Mutational analysis of a minibinder against an ABM domain-containing protein

The starting design is a 70-residue helical minibinder that finds no reliable placement on its target, an ABM domain-containing protein from Actinomycetes. All structures and binding effects described here are computed, not measured.

Target sequence: MSDFLVYLDTSDVQPGKLGELKVAMEDLASFVEANEPRIIAYDVYFSDDGTRMNVLQVHQDLASLEFHLEVAGPRFPPIAPLVRLRTIEIFGAVNEELVKQLEAKTQLLGGTVIIRNLHAGFARVAV

Starting binder sequence: GKIIVETEEELRKIVEDFKKNKLSKEEIVELYNGAGEFYQKNKKDPEKAKLASYTFYVAFKLMLNVLKQQ

Each variant is made from and compared with the template, the best design so far, beginning with the starting design. Mutated positions always belong to the binder.

1. This variant changes V to I at position 29, in helix 2, and M to K at position 63, in helix 3. Neither original residue has a defined target contact. The pair is predicted to be deleterious. Adding a methylene at one site and a positive charge at the other leaves the placement unresolved, and the template stays.

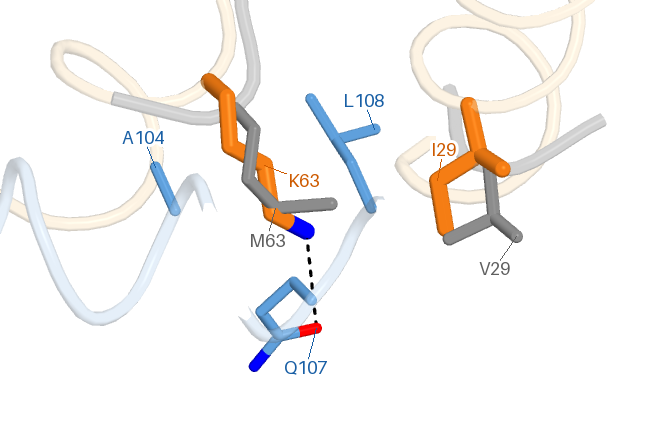
M to K at position 63 and V to I at position 29 with target A104, Q107 and L108; in close-ups, old side chains are gray, new ones orange and target residues blue. Here and below, any dashes link polar atoms that lie close in one sampled model; the discussion ignores those that don't recur across predictions.

2. The mutations are Y to K at position 39, in helix 2, with F to M at position 60 and L to F at position 64, in helix 3. None has a known partner. Together they are predicted to be deleterious and are dropped. Two aromatic rings go and one arrives, but without a dependable pose the cause is unclear.

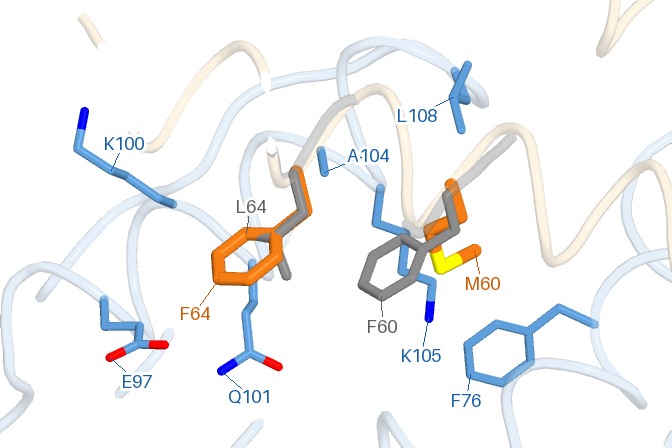
F to M at position 60 and L to F at position 64, with target residues including Q101, A104 and L108.

3. Q to Y at position 40, in helix 2, accompanies L to D at position 64 and K to W at position 68, in helix 3. The original contacts are undefined. The predicted effect is deleterious, and the binding mode remains uncertain. Aspartate generally favors a helix less than leucine does, though its share in this result is unknown.

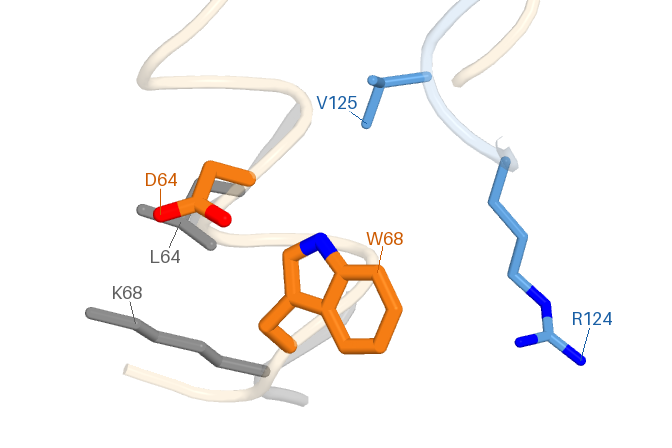
L to D at position 64 and K to W at position 68, with the old binder overlaid on the new pose near target R124 and V125.

4. A loop mutation, K to R at position 43, joins L to F at position 67 and K to Q at position 68 in helix 3. None of these sites has an established partner. This set is predicted to be deleterious. No trustworthy interface emerges from which to judge the added ring or the lost charge.

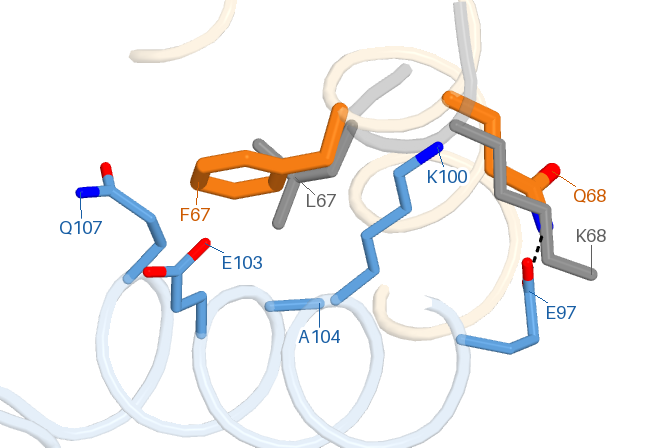
L to F at position 67 and K to Q at position 68, with target E97, K100, E103, A104 and Q107.

5. Helix 3 receives F to L at position 56 and L to V at position 64, and the terminus receives Q to R at position 70. Their contacts in the template are unknown. The computed outcome is deleterious. Two hydrophobic side chains shrink, but the binder still has no settled position that could explain the result.

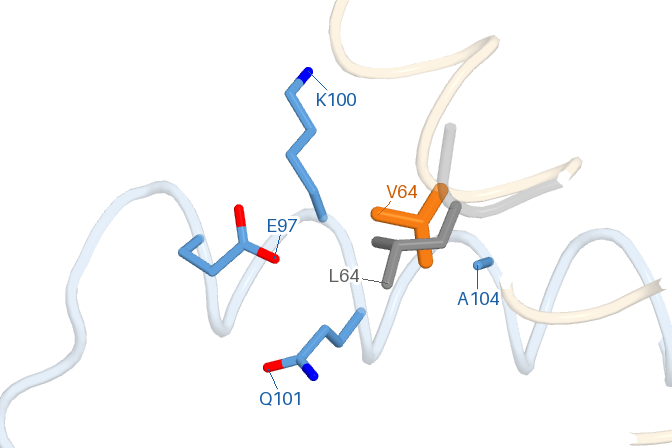
L to V at position 64, with target E97, K100, Q101 and A104.

6. Here K to S at position 43, in the loop, is paired with F to L at position 60, in helix 3, both without assignable contacts. Trimming these side chains is predicted to be deleterious. The placement remains doubtful, and the template is unchanged.

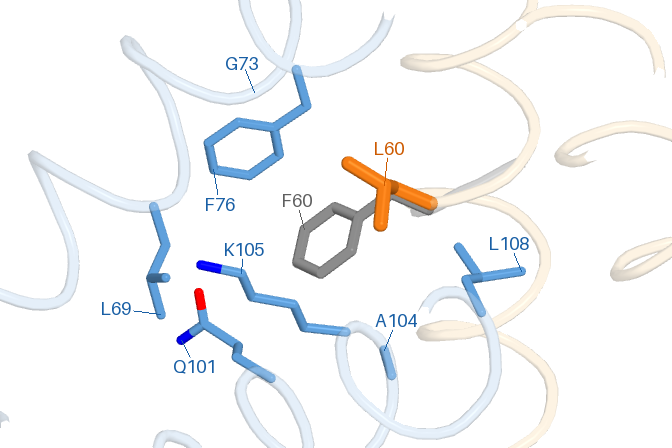
F to L at position 60, with target residues including F76, A104, K105 and L108.

7. This variant combines I to F at position 28, in helix 2, with K to R at position 43. Neither old residue has an identified partner. The combination is predicted to be deleterious and is set aside. It preserves charge and adds bulk, yet yields no convincing pose.

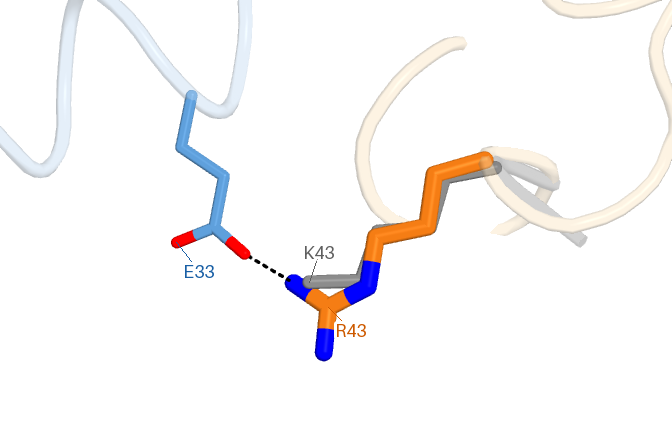
K to R at position 43, with the old binder overlaid on the new pose near target E33.

8. Helix 2 takes N to Q at position 33 and Q to L at position 40, neither with a defined contact beforehand. The pair is predicted to be beneficial and becomes the template. The binder now adopts a credible pose, with L40 against target P81 and Q33 making no persistent contact. Leucine suits the nonpolar ring of proline and may help anchor helix 2, although the mutations are not tested separately.

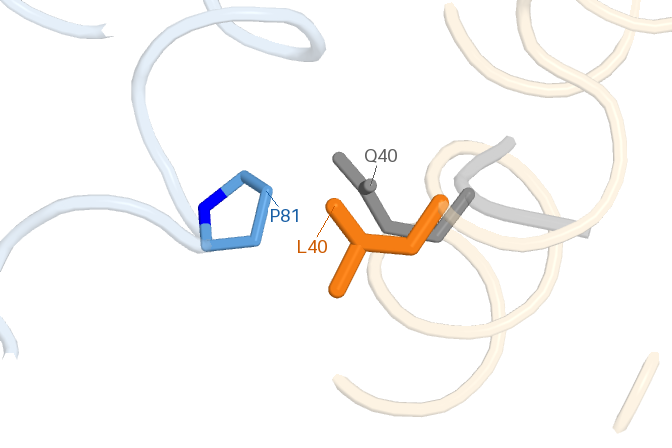
Q to L at position 40, with target P81.

9. The mutations are K to N at position 22, in a loop, with S to E at position 53 and F to M at position 56, in helix 3. K22 has no stable target contact. S53 hydrogen-bonds to the backbone of target P74 and rests against P74 and P77, while F56 touches target P77 and A80.

The set is predicted to be strongly beneficial and is carried forward. N22 stays off the interface, E53 only grazes P74, and M56 keeps the P77 contact. The serine hydrogen bond disappears, as does one between binder Y57 and target E70. Flexible methionine may fit beside P77 more easily than a rigid ring, but these contacts do not account for so large a gain.

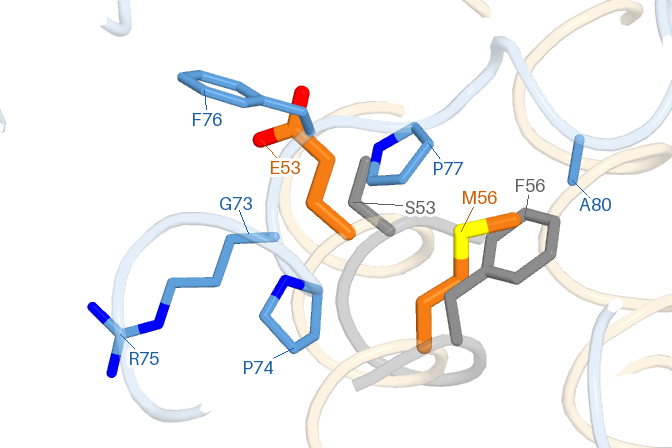
S to E at position 53 and F to M at position 56, with target residues including P74, P77 and A80.

10. L to Q at position 40 is combined with M to G at position 63. In the template, L40 covers target P81, and M63 lies against target A104, Q107 and L108. The predicted effect is strongly deleterious, and the pose is no longer reliable. The likely reason is that nonpolar packing is removed from two separate patches at once. Glycine may also destabilize helix 3.

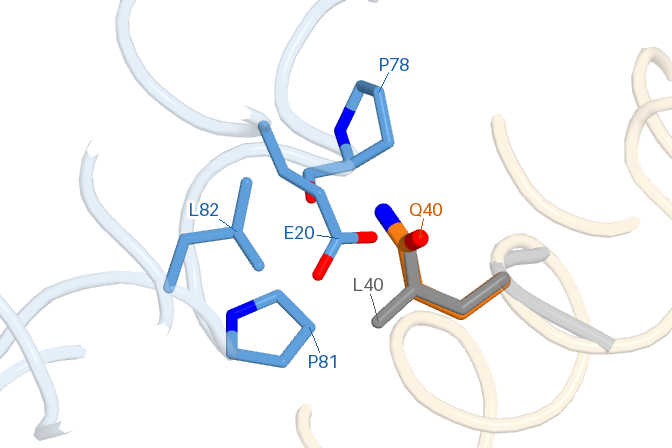
L to Q at position 40, with the variant overlaid on the template's pose near target E20, P78, P81 and L82.

11. Helix 3 receives E to Q at position 53, M to Y at position 63 and L to W at position 67. E53 skims target P74, and M63 meets target A104, Q107 and L108. L67 contacts target E103, A104 and Q107 and makes a backbone hydrogen bond with target K100.

These mutations are predicted to be strongly deleterious. The binder again lacks a dependable placement. Two large rings one turn apart may crowd the target helix around A104, though the lost charge at position 53 could also matter.

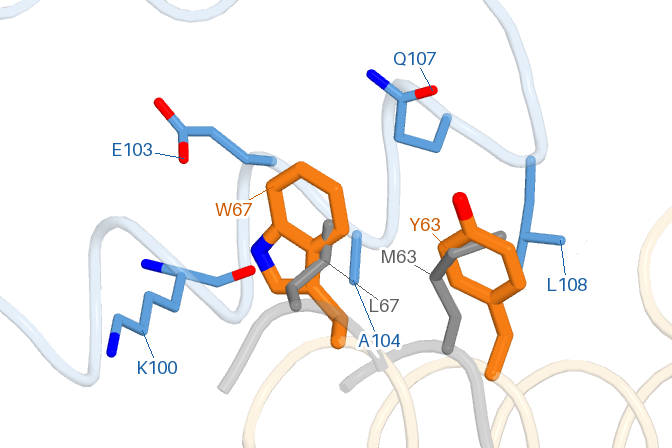
L to W at position 67 and M to Y at position 63, with target K100, E103, A104, Q107 and L108.

12. This variant carries E to V at position 37, in helix 2, E to K at position 53 and L to Y at position 67. E37 has no lasting target contact. E53 lightly touches target P74, while L67 meets target E103, A104 and Q107 and bonds through the backbone to K100.

The computed outcome is strongly deleterious. V37 stays clear of the target, K53 lies on P77 and P78, and binder Y57 gains packing with P74. Y67 keeps the leucine's packing partners and hydrogen-bonds to Q107, but the K100 bond is lost, along with the contact between binder F60 and target Q101. The larger ring may shift helix 3, or the charge reversal may be unfavorable.

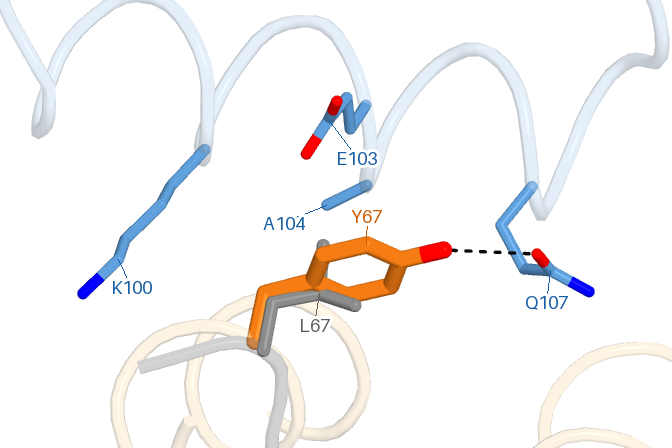
L to Y at position 67, with target K100, E103, A104 and Q107.

13. The mutations are M to F at position 56 and L to Q at position 64. M56 rests on target P77, and L64 on target K100 and Q101. The pair is predicted to be strongly deleterious. F56 reaches target F76, P77 and A80, and binder Y57 regains its hydrogen bond to target E70, while Q64 retains only Q101. Losing leucine's packing, probably against the aliphatic stem of K100, may be costly. The result also fits the preference for methionine at position 56 suggested by variant 9.

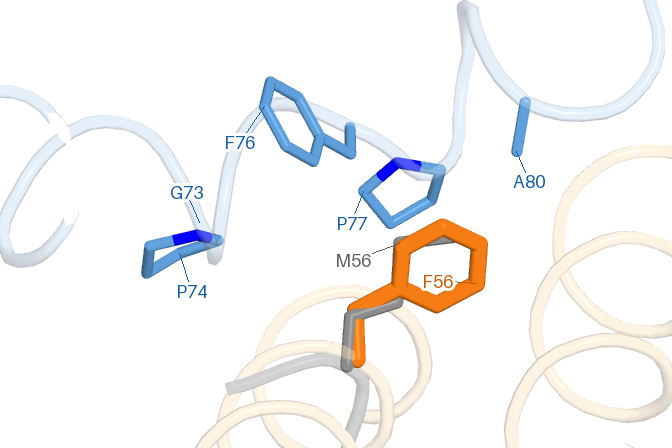
M to F at position 56, with target G73, P74, F76, P77 and A80.

14. L to P at position 23, in a loop, accompanies Y to I at position 57, in helix 3. L23 makes no steady contact, and Y57 only brushes target E70 and P74. This variant is predicted to be strongly beneficial and replaces the template. I57 packs against P74, while P23 remains off the interface. A compact aliphatic side chain may fit the target proline better than tyrosine, and P23 may stiffen the binder loop. Either could contribute.

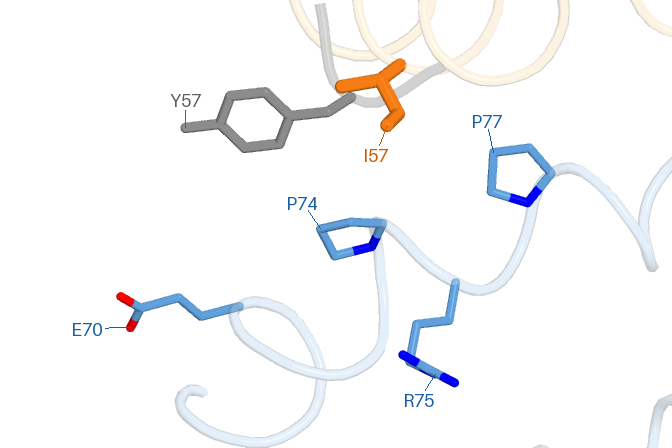
Y to I at position 57, with target E70, P74, R75 and P77.

15. Helix 3 takes M to W at position 56, A to M at position 59 and M to I at position 63. On the target, M56 touches P77, A59 grazes L108, and M63 meets A104, Q107 and L108.

The set is predicted to be strongly deleterious. W56 spans P77 and P78, M59 has no stable contact, and I63 keeps the same partners as methionine. Binder E53, which lies on P77 and P78 in this template, loses both, and binder Y32 moves from target A80 to P77. The bulky indole plausibly displaces its neighbors, although the other mutations may share responsibility.

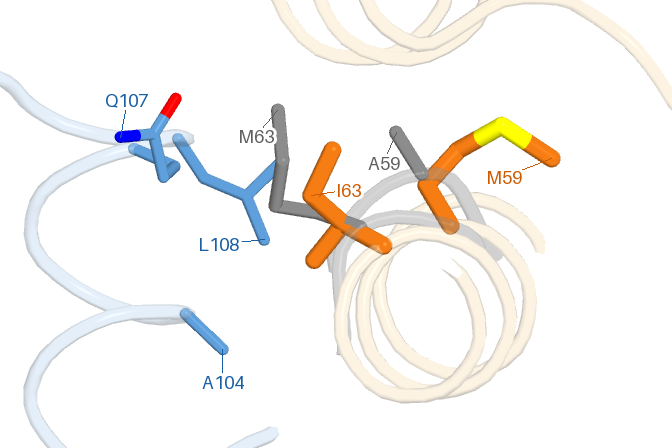
M to I at position 63 and A to M at position 59, with target A104, Q107 and L108.

16. E to V at position 53 is paired with F to M at position 60. E53 lies against target P77 and P78, and F60 against target A104, K105 and L108. The predicted effect is deleterious, so the template stays. Both new residues keep the same partners, leaving the decline unexplained by contacts. Methionine may fill the space less fully than phenylalanine, and valine is less favorable in a helix than glutamate.

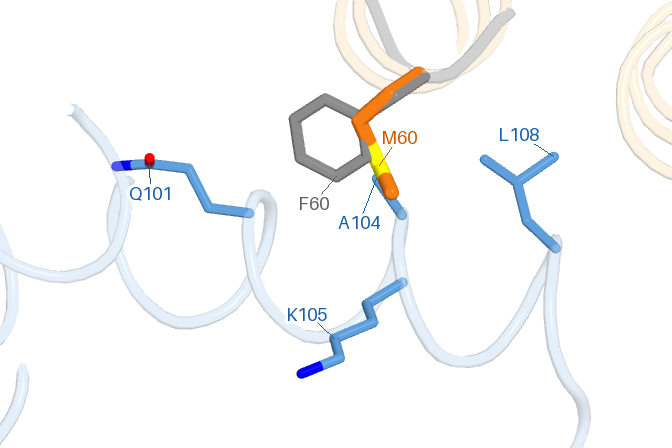
F to M at position 60, with target Q101, A104, K105 and L108.

The best design is variant 14, which also carries the mutations of variants 8 and 9. It is predicted to bind far better than the starting design, with a confidently modelled interface.

Final binder sequence: GKIIVETEEELRKIVEDFKKNNPSKEEIVELYQGAGEFYLKNKKDPEKAKLAEYTMIVAFKLMLNVLKQQ

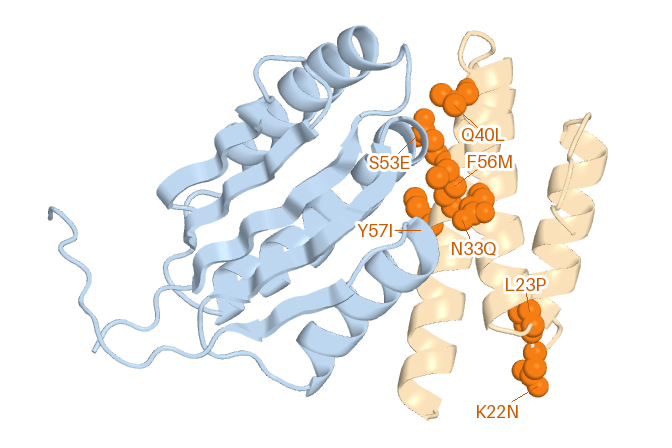
The whole final complex, with the target pale blue, the binder pale orange and side chains that differ from the start as orange spheres.

The predictions favor a binder that covers two helical patches of this target with mostly nonpolar side chains. On the proline-rich patch, the favored arrangement places binder L40 on P81, I57 on P74, M56 on P77 and Y39 on P78, with E53 across P77 and P78. Medium-sized, nonaromatic hydrophobic residues appear to suit positions 40, 56 and 57. Binder Y32 links the patches by touching target A80, L108 and L109.

On the second patch, target K100 to L108, the predictions favor phenylalanine at binder position 60, methionine at 63 and leucines at 64 and 67. Salt bridges flank the interface, from binder K43 to target E20 and from binder K68 to target E97.

The predictions argue against aromatic rings at positions 56, 63 and 67, polar residues at 40 and 64, glycine at 63, and replacing E53 or F60. Because every variant combines mutations, these single-position preferences remain inferences. Extra contacts or hydrogen bonds alone do not ensure better predicted binding.